# Replacements in a minibinder against peptide deformylase

The target is peptide deformylase: MTIKPLIILPDPVLRQVSTPVETIDADIRRLADDMLETMYDAPGIGLAAIQIGVPKRLLVLDVTKEGEEKQPLVFINPKVVRSSEERSVYEEGCLSIPDYYAEVERPAAITVEYVDREGKEQAVEAEGLLATCLQHEIDHLNGVLFIDYISKLKRDMVIRRFTKAAKTRGAKAI

The starting binder is: KLSHGKIARKLKKYARKYPNDVEKLKDKVVSLFRKQGFDVTKKDEKQVKKIAKRFRRERLSFRKFVHHIFRYFYGYM

Computed backbone of the complex, before any changes:
Amino acid sequence: MTIKPLIILPDPVLRQVSTPVETIDADIRRLADDMLETMYDAPGIGLAAIQIGVPKRLLVLDVTKEGEEKQPLVFINPKVVRSSEERSVYEEGCLSIPDYYAEVERPAAITVEYVDREGKEQAVEAEGLLATCLQHEIDHLNGVLFIDYISKLKRDMVIRRFTKAAKTRGAKAI
Amino acid sequence: KLSHGKIARKLKKYARKYPNDVEKLKDKVVSLFRKQGFDVTKKDEKQVKKIAKRFRRERLSFRKFVHHIFRYFYGYM
Repeated sequence: MTIKPLIILPDPVLRQVSTPVETIDADIRRLADDMLETMYDAPGIGLAAIQIGVPKRLLVLDVTKEGEEKQPLVFINPKVVRSSEERSVYEEGCLSIPDYYAEVERPAAITVEYVDREGKEQAVEAEGLLATCLQHEIDHLNGVLFIDYISKLKRDMVIRRFTKAAKTRGAKAI
Repeated sequence: KLSHGKIARKLKKYARKYPNDVEKLKDKVVSLFRKQGFDVTKKDEKQVKKIAKRFRRERLSFRKFVHHIFRYFYGYM
């Protein structure tokens, strides 16, 4: 298992739409394991493959609290098939947009159909943090970032901040 | 319940007021999150105290302090 470099805003890779996983093989299972290690090391509670530069419809998450027994989950080709009318607000953060949090409103409950790492078709009824985390990670697979839900003014300020930071990082590295 | 923006503002105020008083800063953070409905355990208190110690030791910015608290209670997705 290997820790992978995270893709950071404003890298345009984050806007790519990921393609389906056609075959669940040892390479895909190894990718999922690398993603879980990367997520835990960051640390984070969710990660989409595009955030490490792999444009495949694969995400991992663990919504347990620090200190609790870990419960890693792997979602391959996930699809939201139901969204509740009831909505909820969470303060969201992203491993690809470090040091920034914003309130995001989303459906409070969802049903997700997916394939697990063993190749079995599954469905989950998600509420609370799991629902928010799943929707956040599935958005990554569609090139959507949580800052797309805040005001345009705030989003543009965040992008400008990270664009400036990226230029400083590039200049320092050279 | 307070908005997350208001929580961030309160955390910055506590960090500004108690930058060197680790125990007081920890107590303020714990009280704030309990008021938001979190079940803050002794394990959670120890982690908050570690973040407060790090804030003092490393002279983290107020923004970085809030980030570490938010990462602990809300996570990064």

All structures and changes in binding described here are computed predictions, with nothing measured in a laboratory.

## Gln47 to Val

What does valine do in place of the binder's Gln47, in helix 3?

It is predicted to be helpful, and this mutant becomes the parent, the design on which further replacements are made. Both side chains only graze target Glu66, so the local contacts do not explain the gain. Elsewhere, binder Ala8 meets target Tyr101 and binder Lys12 pairs with target Asp99, while binder Met77 loses backbone hydrogen bonds.

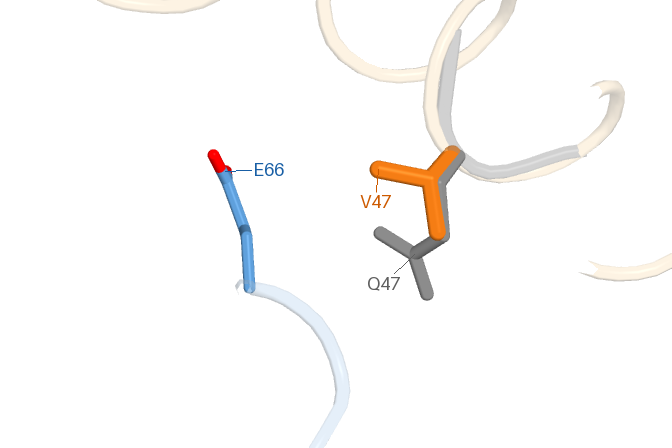
Gln47 to Val beside target Glu66, with the old side chain gray, the new one orange and the target blue. The close-ups each come from a single predicted structure, whose polar contacts are dashed; the text follows the consensus of the predictions, so the two can differ.

## His4 to Leu

How does leucine fare at His4, in the binder's first helix?

The mutant ranks lower and is dropped. Histidine lies against target Glu91 and Tyr101 and hydrogen-bonds to the Glu91 backbone. Leucine's side chain cannot make that bond, but the mutant cannot be placed reliably, so the cause is uncertain.

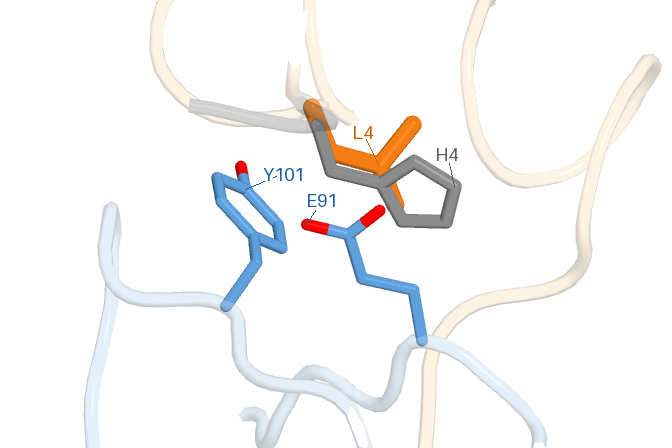
His4 to Leu, with target Glu91 and Tyr101.

## Ile51 to Arg and Met77 to Ser

What if Ile51 in helix 3 becomes arginine and the terminal Met77 becomes serine?

The result is a large predicted loss, and the parent stays. Binder Ile51 only brushes target Glu66, whereas Met77 nestles among target Ile45, Tyr90, Glu92, Thr132, Cys133 and His136. Small, polar serine probably leaves that pocket unfilled, though the mutant's pose is uncertain and either replacement could contribute.

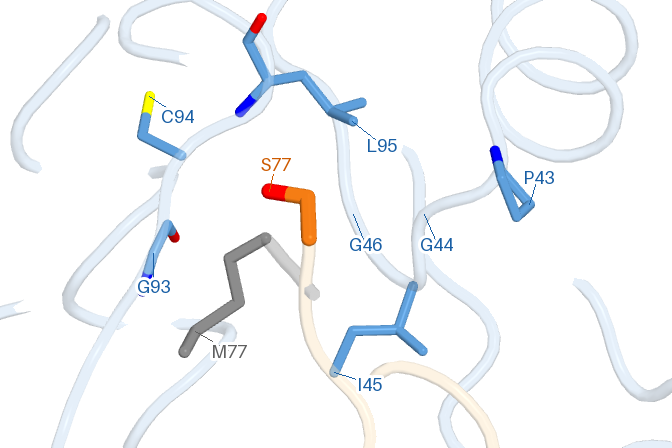
Met77 to Ser, overlaid on the parent's pose near target Ile45, Gly93 and Leu95.

## His4 to Leu and His68 to Tyr

Does His4 to Leu behave differently alongside His68 to Tyr in helix 4?

Yes, the pair ranks far higher and becomes the parent. Leu4 keeps the packing against target Glu91 and Tyr101, Tyr68 rests on target Pro43 as histidine did, and binder Val47 settles against target Glu66. Since Leu4 alone ranks lower, Tyr68 appears to make the difference in this background, although its contacts do not show why.

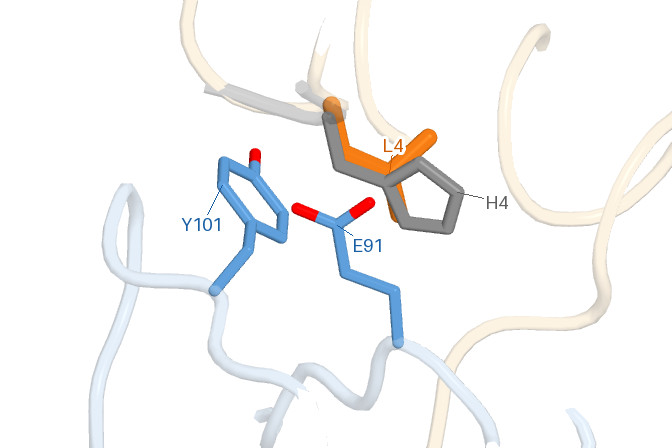
His4 to Leu in the double mutant, with target Glu91 and Tyr101.

## Met77 to Asn

Can asparagine stand in for the binder's Met77?

The calculation strongly disfavors it, so methionine stays. The mutant has no dependable pose. This single replacement suggests that the pocket around target Ile45, Thr132 and His136 needs more nonpolar bulk than a short amide offers.

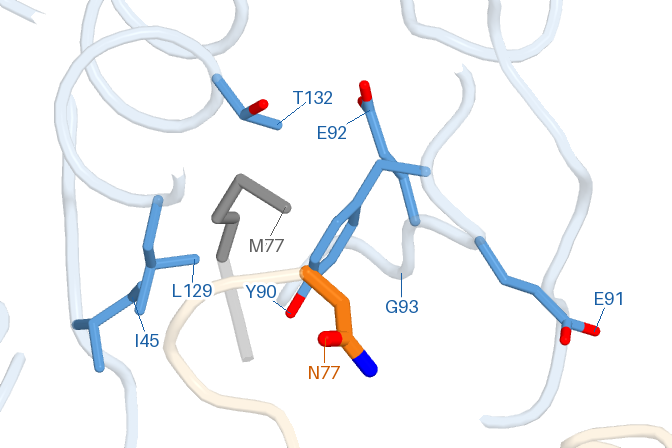
Met77 to Asn, overlaid on the parent's pose near target Ile45, Glu92 and Thr132.

## Leu4 to Tyr and Met77 to His

What comes of rings at both ends of the binder, tyrosine at 4 and histidine at 77?

This mutant ranks far lower and is set aside. What becomes of Leu4's contacts with target Glu91 and Tyr101 is unclear, as the binder is not confidently positioned. Polar histidine may suit the methionine pocket poorly, but its effect cannot be separated from tyrosine's.

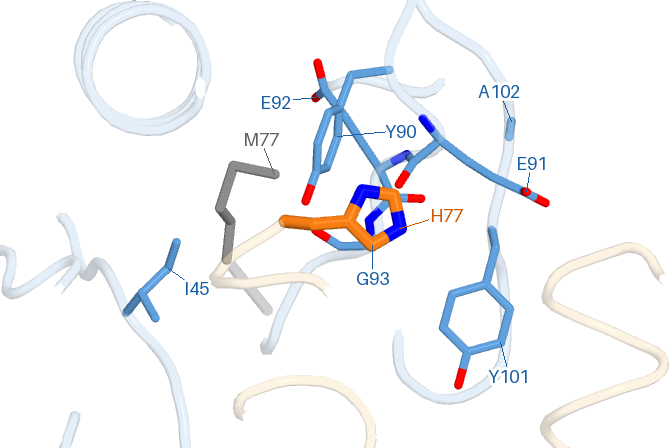
Met77 to His, overlaid on the parent's pose near target Ile45, Tyr90 and Glu92.

## Lys12 to His and Phe70 to His

How do histidines serve in place of Lys12 in helix 1 and Phe70 in helix 4?

They are computed to be very unfavorable, and neither is kept. In the parent, Lys12 forms a salt bridge with target Asp99 and Phe70 leans on target Tyr101. Histidine, mostly uncharged yet polar, could weaken both, but there is no trustworthy pose to confirm it.

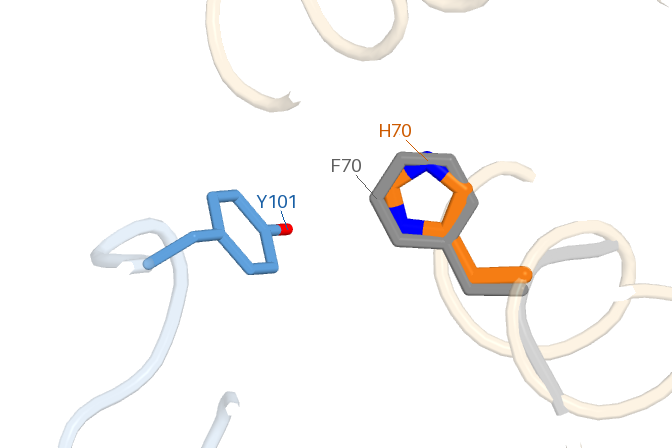
Phe70 to His, overlaid on the parent's pose beside target Tyr101.

## Leu4 to Lys

Does lysine suit binder position 4, next to the acidic target Glu91?

It is predicted to be harmful, and Leu4 remains. Lysine keeps the contacts with target Glu91 and Tyr101 and adds a hydrogen bond to the Glu91 backbone, without forming a salt bridge. These contacts leave the loss unexplained.

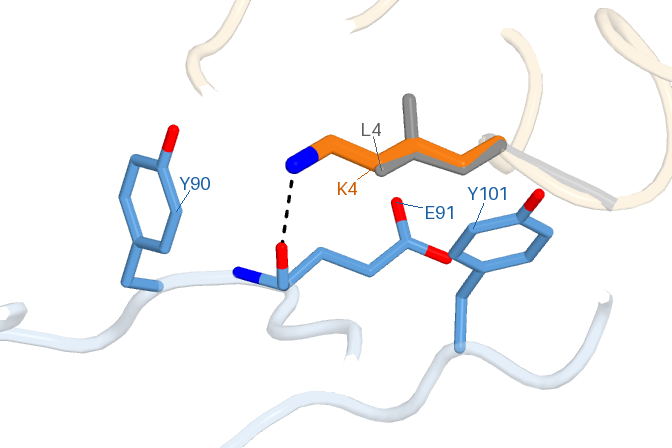
Leu4 to Lys, with target Tyr90, Glu91 and Tyr101.

## Tyr72 to Arg

What happens when Tyr72 in helix 4 becomes arginine?

A large predicted gain makes this mutant the parent. Like tyrosine, arginine lies along target Lys65 and Glu66, but it adds a hydrogen bond to the Glu66 backbone and a salt bridge to target Glu68. Its positive charge probably suits this acidic loop. Binder Lys43, Val47 and Ile51 also gain contacts with the loop, while binder Arg71 lets go of target Pro43 and Gly44.

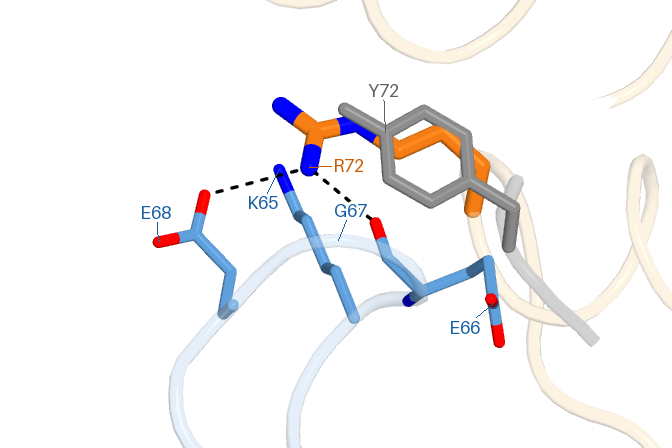
Tyr72 to Arg, with target Lys65, Glu66, Gly67 and Glu68.

## Arg63 to Trp and Phe70 to Met

How does helix 4 take tryptophan at 63 together with methionine at 70?

The calculation disfavors the pair, so the parent stands. Trp63 still touches target Pro98 but lacks arginine's salt bridge to target Asp99, and Met70 scarcely reaches target Tyr101, where phenylalanine packed. Either change might outweigh a new hydrogen bond from binder His67 to that tyrosine.

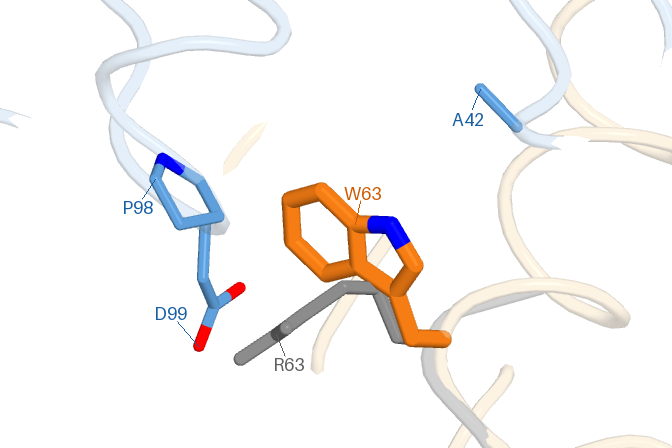
Arg63 to Trp, with target Ala42, Pro98 and Asp99.

## Tyr68 to Ser

Does shrinking the binder's Tyr68 to serine matter?

The replacement is predicted to be harmless, though without a gain it is not kept. Serine makes only glancing contact with target Pro43 and Glu66, so tyrosine's packing there seems dispensable in this parent.

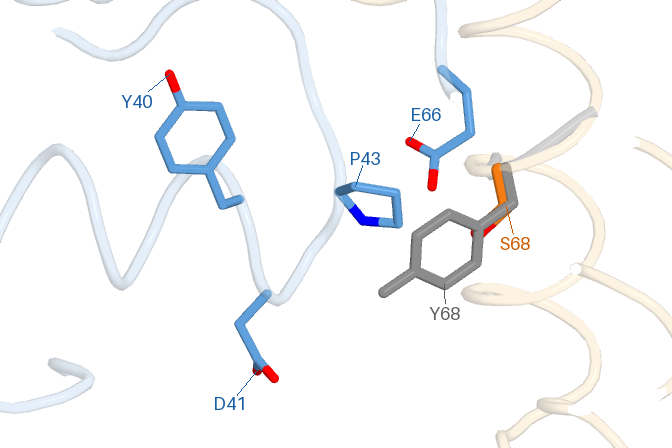
Tyr68 to Ser, with target Tyr40, Asp41, Pro43 and Glu66.

## Tyr68 to Leu

What about leucine at the same position?

It ranks about level with the parent, which is retained. Leucine preserves the packing against target Pro43 and Glu66, yet fares much like serine, suggesting that this packing adds little.

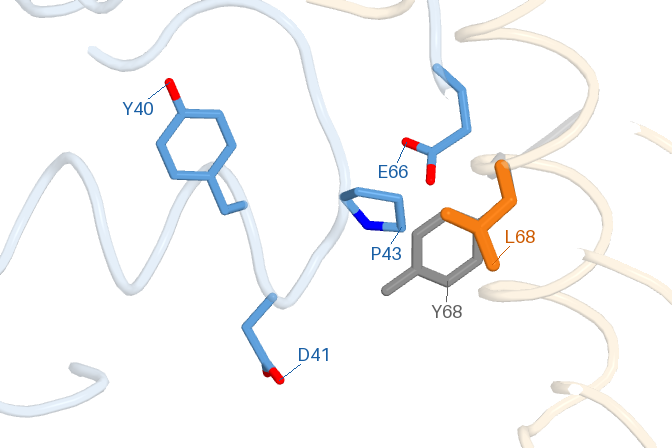
Tyr68 to Leu, with target Tyr40, Asp41, Pro43 and Glu66.

## Tyr68 to Arg

And if binder Tyr68 becomes a positively charged arginine?

The change is computed to be neutral, and Tyr68 stays. Arginine keeps the packing and adds a salt bridge to target Glu66 and a hydrogen bond to the backbone of target Tyr40. As with serine and leucine, binder Lys64 loses its bond to the backbone of target Asp41. New polar contacts need not improve predicted binding.

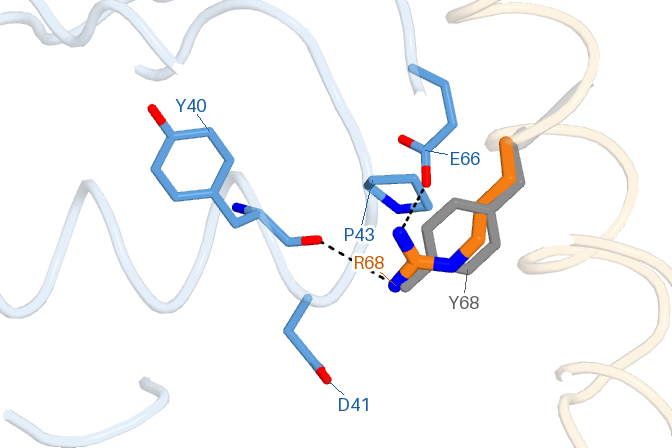
Tyr68 to Arg, with target Tyr40, Asp41, Pro43 and Glu66.

## Met77 to Phe

Can phenylalanine take the place of the binder's Met77?

It can, with no clear predicted gain or loss, though the parent keeps methionine. The ring retains contact with target Ile45, Glu92, Thr132 and His136 and trades Cys133 for Leu129. The pocket seems to want a large hydrophobic group, with some latitude in shape.

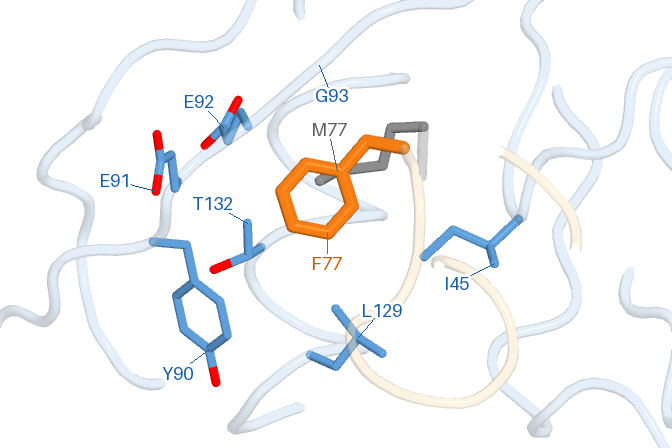
Met77 to Phe, with target Ile45, Glu92, Leu129 and Thr132.

## Ala8 to Val and Tyr74 to Ile

What do valine at 8, in helix 1, and isoleucine at 74, in helix 4, bring?

The ranking hardly moves, and neither is adopted. Valine sits against target Tyr101 as alanine did. Tyr74 only skims target Tyr90 and Leu129, and Ile74 bonds to Tyr90 through its own backbone, so this side chain may matter little.

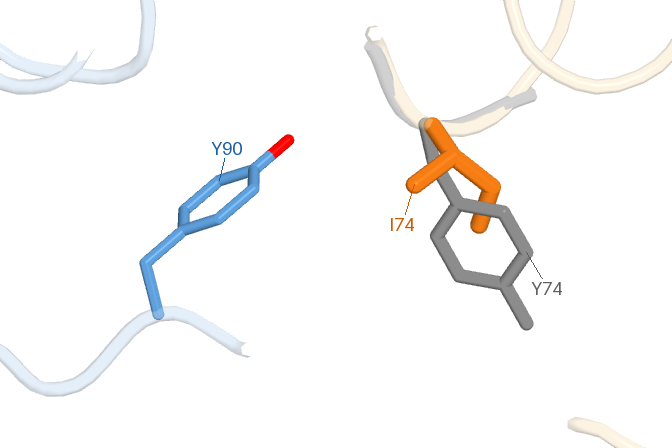
Tyr74 to Ile, with target Tyr90.

## Tyr74 to Pro

How does proline fare at position 74, at the end of helix 4?

It is neither favored nor disfavored, and the parent is unchanged. Proline meets target Lys65 instead of skimming Tyr90 and Leu129. Binder His67 and Arg71 gain hydrogen bonds to the target backbone while binder Tyr76 loses its own, changes that may cancel.

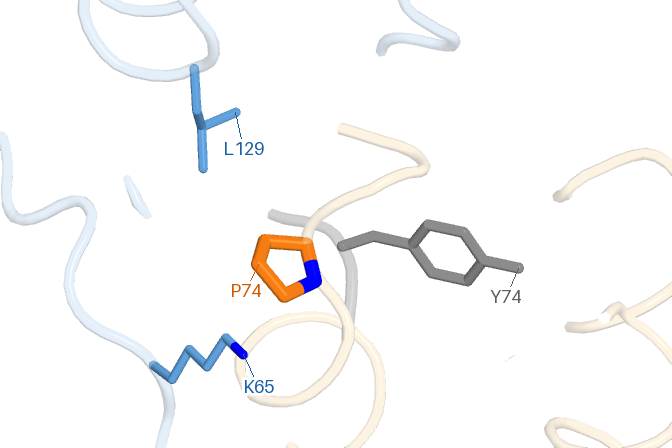
Tyr74 to Pro, with target Lys65 and Leu129.

## Arg63 to Met and Tyr76 to Glu

What follows from methionine at 63 in helix 4 and glutamate at 76 in the binder's tail?

Together they are predicted to be harmless but no help, and are not carried forward. Met63 touches target Asp99 without the salt bridge. Glu76 keeps the backbone hydrogen bond with target Ile45 but gives up tyrosine's packing against target Gly93, Cys94, Leu95 and Tyr101. The contacts do not explain why this costs so little.

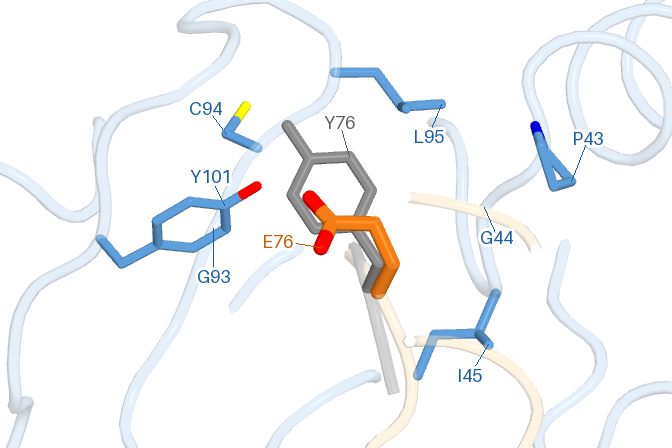
Tyr76 to Glu, with target Ile45, Gly93, Cys94, Leu95 and Tyr101.

## Gln47 to Val, His4 to Leu, His68 to Tyr and Tyr72 to Arg

The best design carries these replacements and ranks far higher than the start: KLSLGKIARKLKKYARKYPNDVEKLKDKVVSLFRKQGFDVTKKDEKVVKKIAKRFRRERLSFRKFVHYIFRRFYGYM

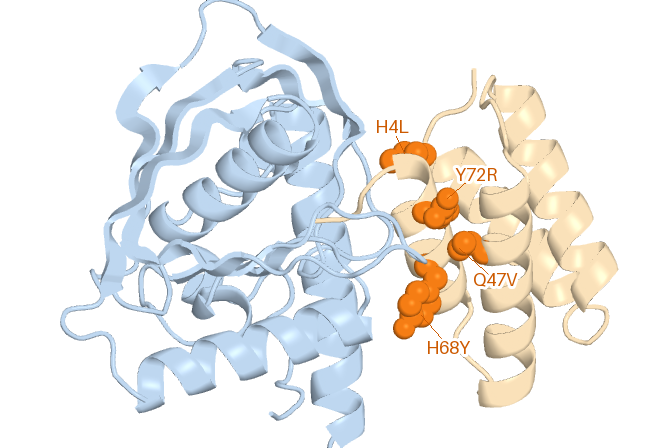
The final complex, with the target pale blue, the binder pale orange and the replaced side chains as orange spheres.

What does this target want from a binder?

The predictions favor a large hydrophobic side chain, methionine or phenylalanine, at binder position 77, in the pocket lined by target Ile45, Thr132 and His136. They also favor arginine at 72 against the target's acidic Glu66 and Glu68, with valine at 47 beside the same loop. Binder Phe70 on target Tyr101 and binder Lys12 on target Asp99 look worth keeping, though that evidence comes only from double mutants.

Tyrosine at binder position 68 is favored over histidine alongside Leu4, but with Arg72 present, serine, leucine and arginine do about as well. Position 74 is also tolerant. The calculations advise against small or polar residues at 77, lysine at 4, leucine at 4 while His68 remains, and the pairings of His12 with His70 and Trp63 with Met70.